The binder covers two joined surfaces of its target. One is a long, largely greasy helix. The other is the neighbouring face of a β-sheet, which is rich in glutamate. The target is a putative beta-lactamase-inhibitor-like, PepSY-like domain-containing protein from Chitinophagaceae, and the stretch used may be only one domain of it. The binder is a 76-residue minibinder with two helices joined by a short loop. Every structure and outcome here was computed by a prediction model; none has been tested at the bench.

Target sequence: MIDLSFIKTTIMKELLLTMVITSASLAAFSQKLAANKVPQAVKSGLSKSHPNITATWEWEEKNYEANFKEDGRAMSCVLNKQGTILETETIITLSELPQAAQTYLNTHYKGKKQKEIARIEKAGGETVYEVVLTGRELLFDAAGNFKEIEKEKKERD
Starting binder sequence: SEEENLREIFRLREILKGQVREFFRLVRELAEAYARAKAAGSPSLARFYRFRLREAAQETQDEIFRTIARIMELLQ

Folding the sequences together gives this model.
Amino acid sequence: MIDLSFIKTTIMKELLLTMVITSASLAAFSQKLAANKVPQAVKSGLSKSHPNITATWEWEEKNYEANFKEDGRAMSCVLNKQGTILETETIITLSELPQAAQTYLNTHYKGKKQKEIARIEKAGGETVYEVVLTGRELLFDAAGNFKEIEKEKKERD
Amino acid sequence: SEEENLREIFRLREILKGQVREFFRLVRELAEAYARAKAAGSPSLARFYRFRLREAAQETQDEIFRTIARIMELLQ
Repeated sequence: MIDLSFIKTTIMKELLLTMVITSASLAAFSQKLAANKVPQAVKSGLSKSHPNITATWEWEEKNYEANFKEDGRAMSCVLNKQGTILETETIITLSELPQAAQTYLNTHYKGKKQKEIARIEKAGGETVYEVVLTGRELLFDAAGNFKEIEKEKKERD
Repeated sequence: SEEENLREIFRLREILKGQVREFFRLVRELAEAYARAKAAGSPSLARFYRFRLREAAQETQDEIFRTIARIMELLQ
């Protein structure tokens, strides 16, 4: 209470720093792309499979990522610059996983909450299931068999 | 009163500190999850996990900005 001007100035500097730091932190992970920067071939490629959706777009490693909702489900498509869909990700429920994957989770991760579950369908016909838990991610093949992650294979004697 | 305003400003600053702590916790989780997915050779998992955590961090940033706006109103 002694110097109100000093207190107000100090608080204002704190607020400005907070806005700058939080904005810069998120910007490090932003690859958002305005819809008018997306090639028409890419938009057309998406529309052939998903004609009645509104997508947000990102650029990553020469590909375009469309994020949208369809039939109440969150979905993503990855397209090349020619408009070919390379993979499609659909958020699904636990009960929509193959039974073998559900059994694996119940056996090895009983009581652990799934933060998110996705089905991934690749252009070559492969289906992969991804399960996000606290602090780890699990992959399953189309049959629901657990797929070992490359980094975890370093374990030995 | 000025006294009431100062009391409310300090209360909101404590709320703001908690929000900022949660924001950076989410950013660290995002960075770690992204790194793990890239190391595992799953670019699709890296993109998907990044998207979901980024949305959560964005929502927390929106709360931070709302709290800041309330403090700025009281500073005037």

In the starting model, the first half of binder helix 1 and the second half of helix 2 ran along the target helix, from L4 to F29. The connecting loop and the start of helix 2 faced the sheet, where binder arginines met target glutamates. Each candidate below was compared with the incumbent, the best design so far, and replaced it only if predicted to be better.

## K38A

K38 sat near the end of binder helix 1 and formed a salt bridge with target E61. The substitution cut the side chain back to a methyl group. Scored the K38A variant; predicted inconsequential, so the incumbent stayed. A38 made no steady contact with the target, and binder S44 lost its hydrogen bond to target E130. The lost salt bridge was probably exposed to water and worth little.

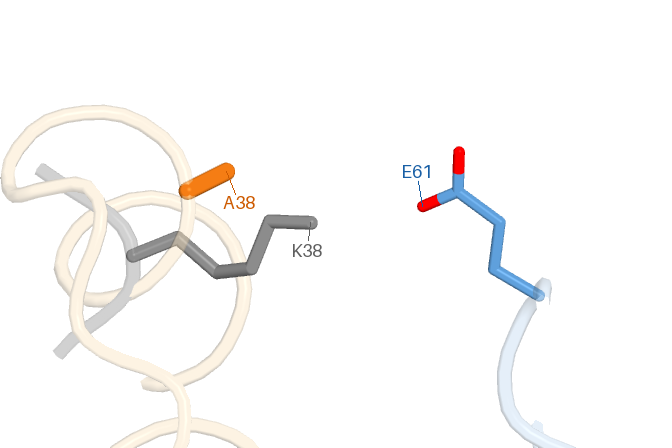
Close-up of K38A near target E61, with the old side chain in gray, the new one in orange and the target in blue. Dashes in these pictures mark polar contacts in a single prediction; the discussion ignores those that don't recur across predictions.

## L6I

L6, near the start of binder helix 1, packed against target L4. Isoleucine is an isomer of leucine, with its branch one carbon closer to the backbone. Affinity annotation (L6I): no departure from the running best was predicted, and the incumbent was kept. I6 still packed against L4, as might be expected from a side chain of equal size and greasiness.

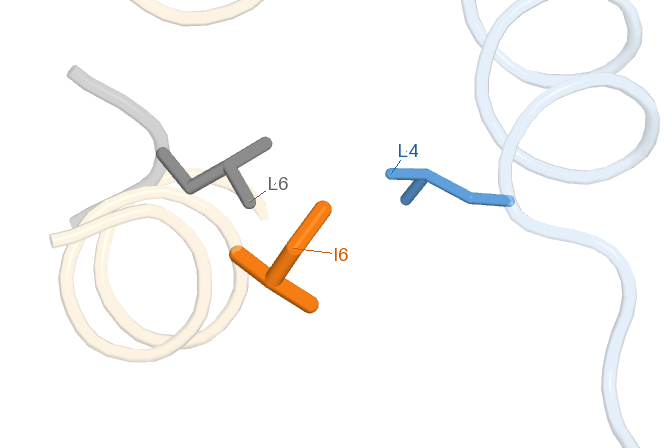
Close-up of L6I beside target L4.

## A33W

A33, in the second half of binder helix 1, had no steady contact with the target. Tryptophan put a large aromatic side chain there. Scoring of A33W against the target placed it level with the running best, by prediction, and it was not adopted. W33 packed on target K151, but binder R36 lost its salt bridge with target E137. The new contact may simply have offset the lost one.

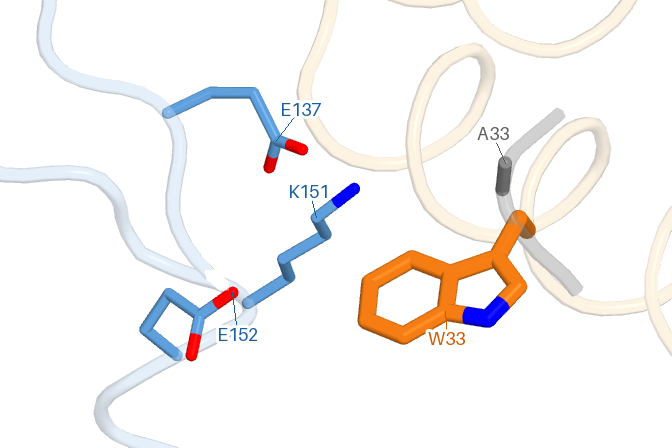
Close-up of A33W, with target E137, K151 and E152.

## R54M

R54, in binder helix 2, did three things: it hydrogen-bonded to the backbone of target F29, packed on that residue and formed a salt bridge with target E58. Methionine kept the length but not the charge. Scored the R54M variant; predicted inconsequential, with no change of incumbent. M54 packed on target L26 and F29. Greasy contact probably made up for the lost polar ones.

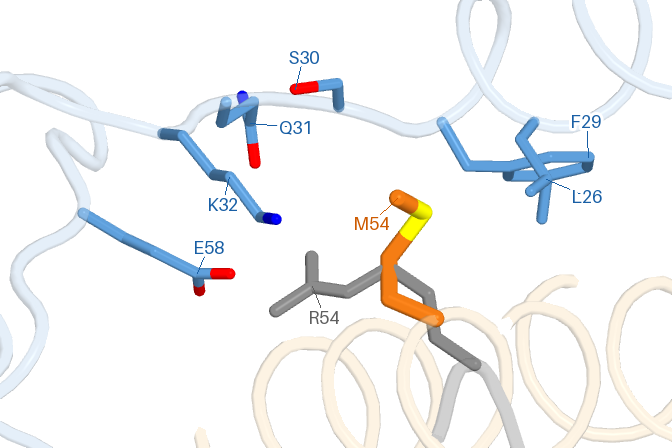
Close-up of R54M, with target L26, F29, Q31 and E58 among the residues drawn.

## F51H

F51, near the start of binder helix 2, packed on target N67 in the sheet. Histidine is also aromatic, but smaller and polar. Affinity annotation (F51H): no departure from the running best was expected, and the incumbent stood. H51 packed on target E65 and hydrogen-bonded to it, while the R36 salt bridge with target E137 disappeared. A polar ring seems able to find a partner among these glutamates.

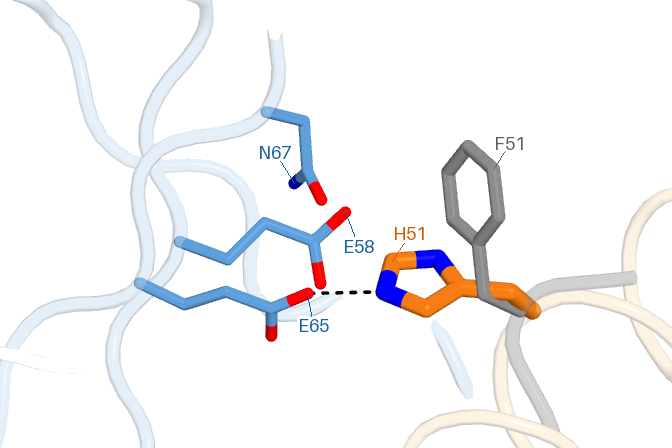
Close-up of F51H, with target E58, E65 and N67.

## T60V

T60, midway along binder helix 2, had no steady contact with the target. Valine is similar in size but lacks the hydroxyl group. Scoring of T60V against the target placed it level with the running best, as modelled, so nothing was carried forward. V60 made no steady contact either, though F51 lost its packing on target N67. Little change is unsurprising at a position that does not touch the target.

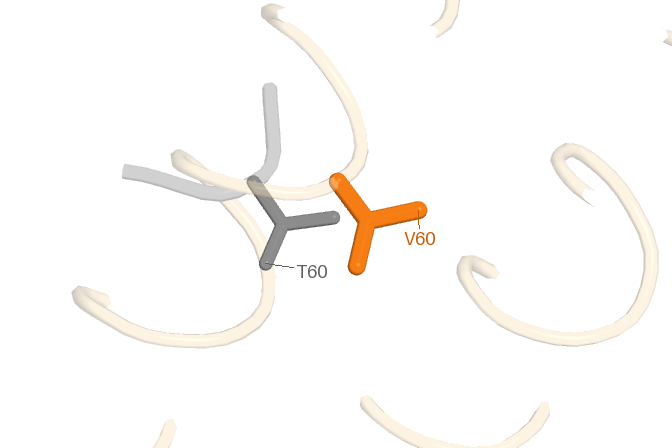
Close-up of T60V, where no target residue is close enough to be drawn.

## P43S

P43, in the loop between the binder helices, had no steady contact with the target. Serine is smaller and polar, and it frees the backbone from proline's ring. Scored the P43S variant; predicted beneficial, and it became the incumbent. S43 itself came only lightly against target V78 and E87. Around it, Y34 hydrogen-bonded to target Q31, R47 did the same with S76, and K38 packed on E60. A less rigid loop may have let these neighbours settle.

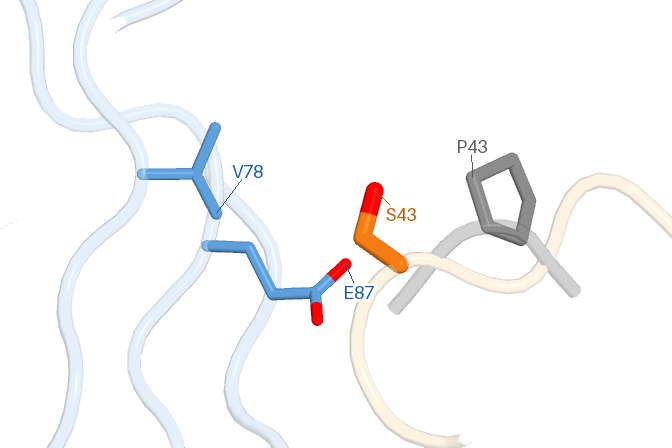
Close-up of P43S in the binder loop, with target V78 and E87.

## A40S

A40, at the end of binder helix 1, had no steady contact in the P43S incumbent. Serine added a hydroxyl group. Affinity annotation (A40S): no departure from the running best was predicted, and P43S remained the incumbent. S40 made only glancing contact with target I149, E150 and E152. Elsewhere, V27 gained packing on target F29, and R54 lost its hydrogen bond to that residue's backbone. So small a side chain had little to add.

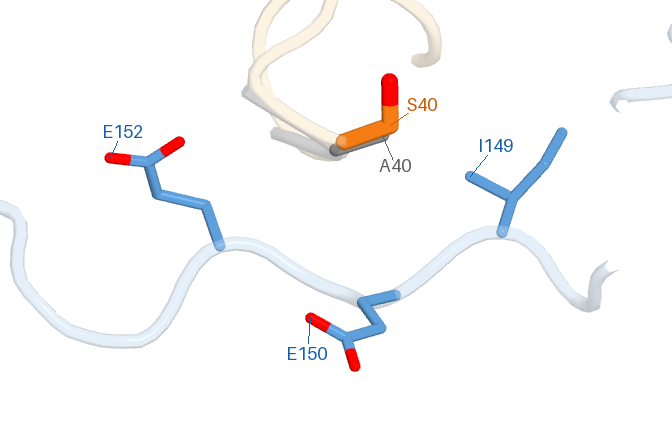
Close-up of A40S, with target I149, E150 and E152.

## F48L

F48, at the start of binder helix 2, packed on target E116 and V132 in the sheet. Leucine is greasy too, but smaller and without a ring. Scoring of F48L against the target placed it far below the running best, by prediction, and it was dropped. L48 brushed E116, E130, V132 and E137 without firm packing on any of them. Y34 lost its hydrogen bond to Q31, and K38 its packing on E60. Leucine was probably too small to fill the space the ring had occupied.

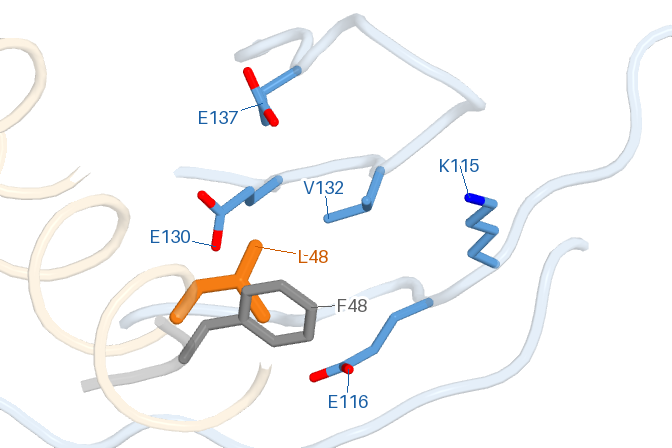
Close-up of F48L, with target K115, E116, E130, V132 and E137.

## K17H

K17, in binder helix 1, had no steady contact with the target. Histidine is shorter and carries an aromatic ring. Scored the K17H variant; predicted inconsequential, and the incumbent was unchanged. H17 hydrogen-bonded to target E14, while R54 lost its hydrogen bond to the F29 backbone. A single polar contact at the surface may be worth little, since water can compete for it.

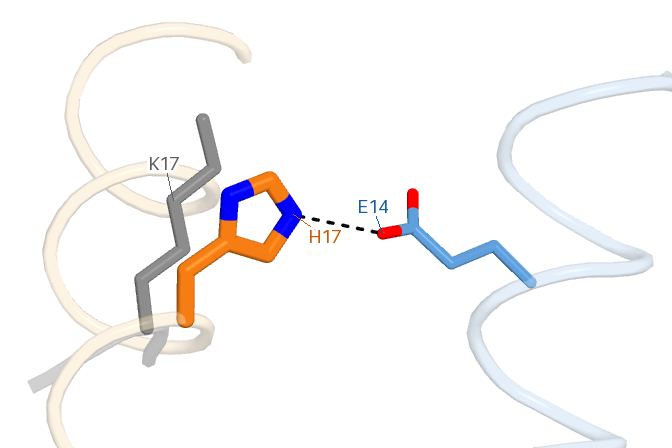
Close-up of K17H near target E14.

## Q61R

Q61, in binder helix 2, packed on target T22 and L26 and hydrogen-bonded to T22 and S23. Arginine is longer and positively charged. Affinity annotation (Q61R): no departure from the running best was computed, so the incumbent held. R61 kept the packing on T22 and L26 but lost both hydrogen bonds, while Y34 gained one to target E60. The retained packing may be what mattered here.

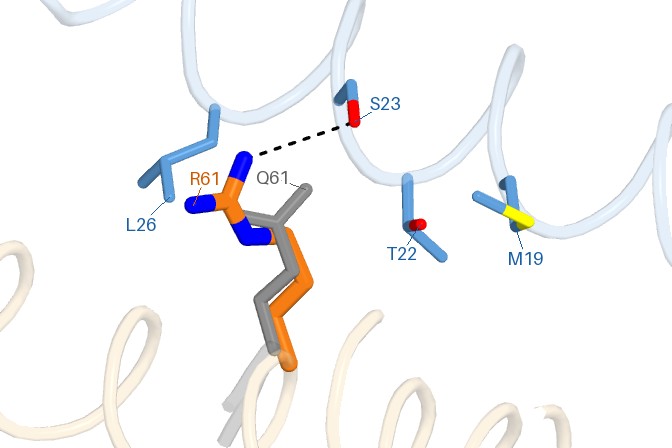
Close-up of Q61R, with target M19, T22, S23 and L26.

## F23M

F23, in binder helix 1, packed on target T22, S25 and L26. Methionine is greasy and flexible but has no ring. Scoring of F23M against the target placed it below the running best, by prediction, and it was set aside. M23 kept only T22. F24 stopped packing on T22 and Q61 lost its hydrogen bond there, although F65 now reached that residue. The thinner side chain probably covered less of the target helix.

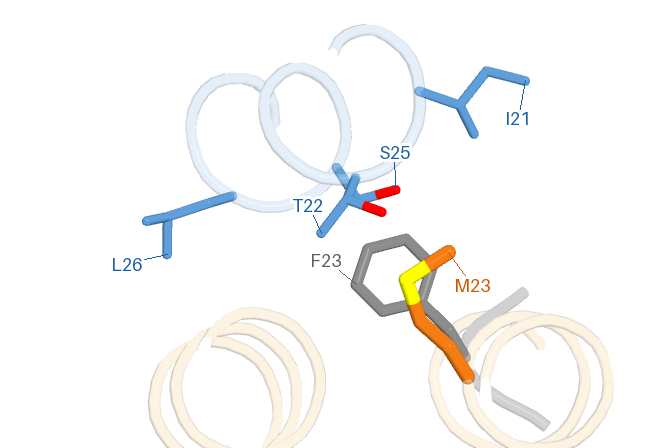
Close-up of F23M, with target I21, T22, S25 and L26.

## F48W

F48 came up again, still packed on target E116 and V132. This time the replacement was larger: tryptophan, with its double ring. Scored the F48W variant; predicted detrimental, and the incumbent stayed. W48 held no steady contact with the target, and the hydrogen bonds from Y34 to Q31 and from R47 to S76 were gone. The bulkier ring system probably did not fit. With F48L, this suggests a site that is sensitive to size in both directions.

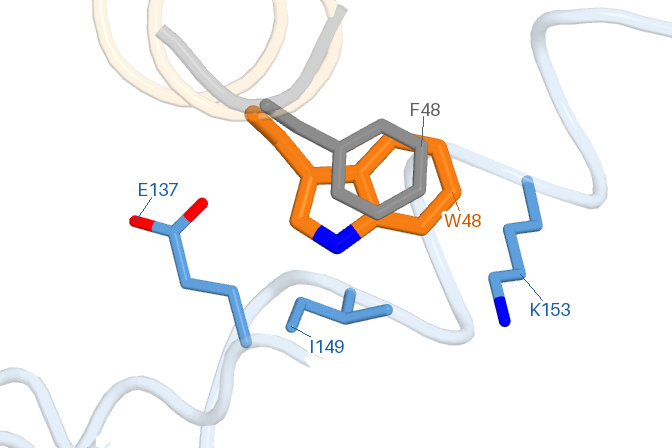
Close-up of F48W, the old binder laid onto the new pose, with target E137, I149 and K153.

## Y34E

Y34, in the second half of binder helix 1, hydrogen-bonded to target Q31. Glutamate replaced the aromatic ring with a shorter, negatively charged side chain. Affinity annotation (Y34E): improvement over the running best was predicted, and P43S/Y34E became the incumbent. E34 packed on target F29, as did L30. E29 formed a salt bridge with K115, and R36 packed on G135. Against that, K38 lost its contacts with E60 and S44 its packing on I120. These mixed changes do not clearly explain the gain.

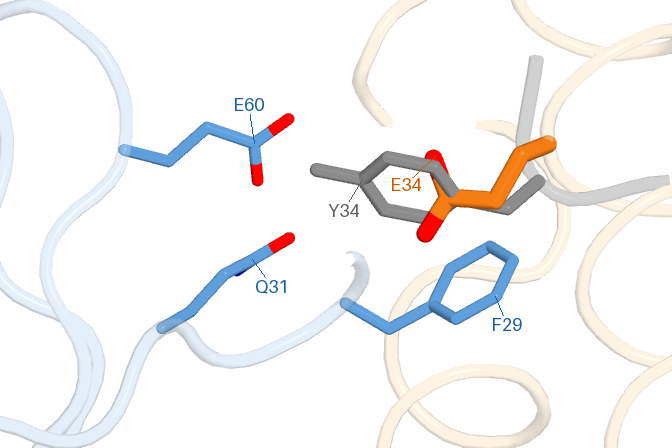
Close-up of Y34E, with target F29, Q31 and E60.

## M72K

M72, near the end of binder helix 2, packed on target M12. Lysine is similarly long but ends in a positive charge. Scoring of M72K against the target placed it level with the running best, as modelled, and it was not carried forward. K72 still packed on M12, and R36 gained a hydrogen bond to the backbone of G135. Lysine's carbon chain can probably stand in for methionine here.

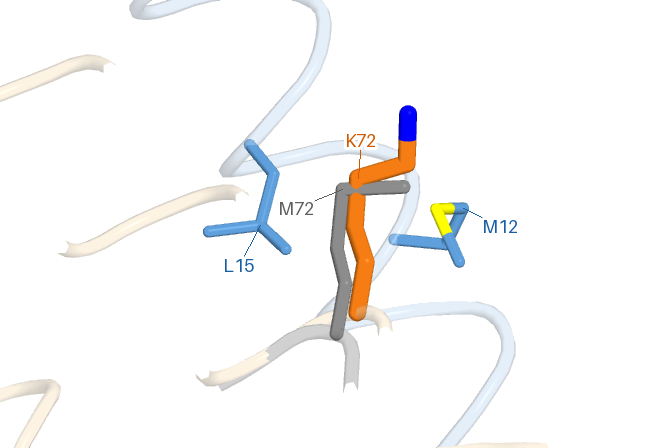
Close-up of M72K, with target M12 and L15.

## F51N

F51 was changed a second time, now from a state in which it packed on target E58 and N67. Asparagine is small, polar and not aromatic. Scored the F51N variant; predicted detrimental, and the incumbent was retained. N51 only grazed E58, E65 and N67, and the hydrogen bonds from G41 and S43 to target E152 were lost. Histidine, tried earlier, had kept a ring; asparagine probably offers too little surface.

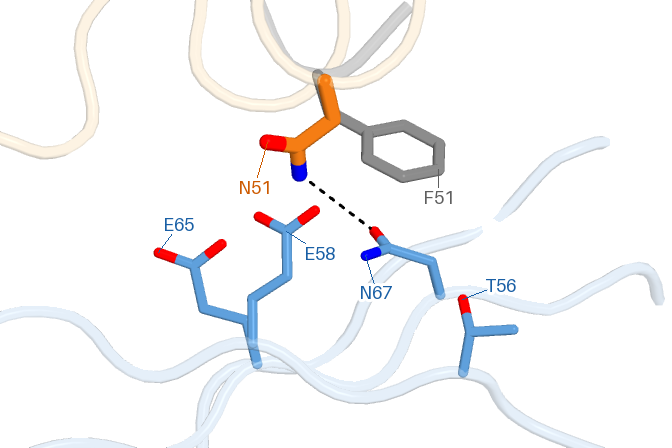
Close-up of F51N, with target T56, E58, E65 and N67.

## I68K

I68, in the second half of binder helix 2, packed on target L15, T18 and M19. Lysine brought a positive charge into that greasy patch. Affinity annotation (I68K): decline from the running best was expected, so the incumbent stayed. K68 still packed on L15 and M19 but lost T18, and Q61 gained a hydrogen bond to T22. Placing a charge against greasy neighbours is the likely cost.

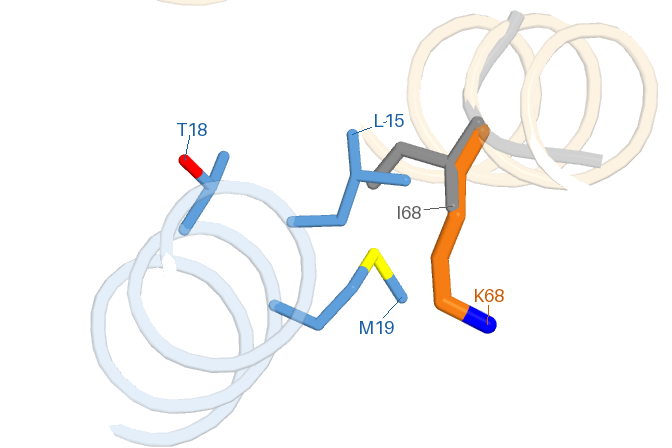
Close-up of I68K, with target L15, T18 and M19.

## R52A

R52, in binder helix 2, formed a salt bridge with target E116. Alanine removed both the charge and the reach. Scoring of R52A against the target placed it level with the running best, by prediction, and the incumbent did not change. A52 made no steady contact, and R47 lost its salt bridge with E65, while F48 now packed on E116. The new packing may have balanced the lost charge pairs.

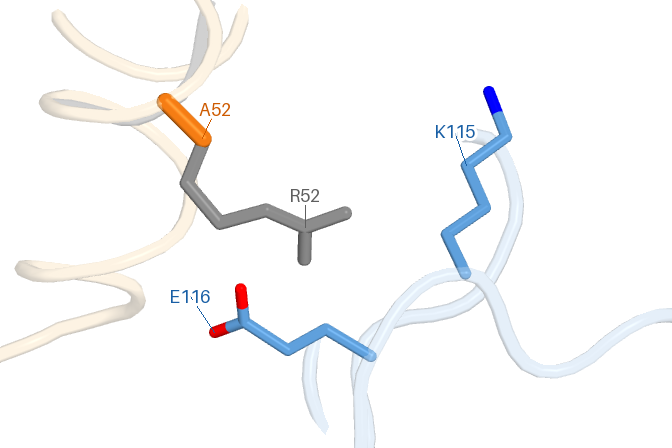
Close-up of R52A, with target K115 and E116.

## The best design

The best design was P43S/Y34E, predicted to be far better than the starting binder.

Final binder sequence: SEEENLREIFRLREILKGQVREFFRLVRELAEAEARAKAAGSSSLARFYRFRLREAAQETQDEIFRTIARIMELLQ

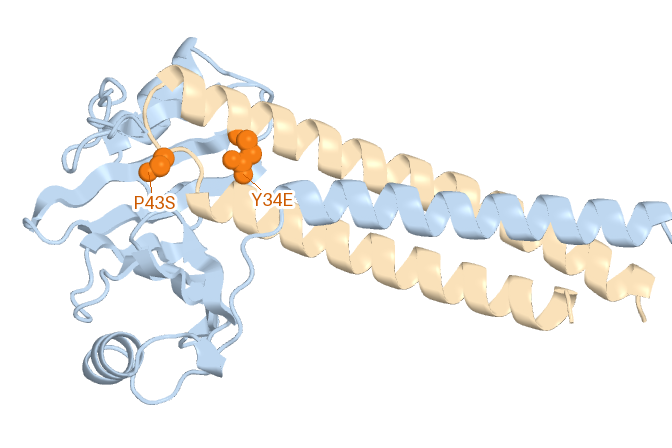
The whole final complex, with the target in pale blue, the binder in pale orange and the changed side chains as orange spheres.

## What this target wants from a binder

The predictions favor large greasy side chains along the target helix. At position 23, phenylalanine was preferred to methionine over T22, S25 and L26. At 68, isoleucine was preferred to lysine against L15, T18 and M19. Not every contact there was strict: position 6 took leucine or isoleucine, 72 took methionine or lysine, and 61 took glutamine or arginine.

Against the sheet, position 48 wanted phenylalanine; leucine and tryptophan both fared worse. Position 51 accepted phenylalanine or histidine but not asparagine, so a ring seems useful there, though the two replacements were tried in different incumbents.

Charge pairs with the target's glutamates looked less decisive one at a time. K38, R52 and R54 could each lose theirs without a predicted penalty, but removing several together was never tried.

Serine at 43 and glutamate at 34 each brought a predicted gain as a single substitution. The first may reflect a freer loop; the second remains unexplained. What the predictions advise against is shrinking or overfilling position 48, thinning out position 23, burying a charge at 68, and putting a small polar side chain at 51.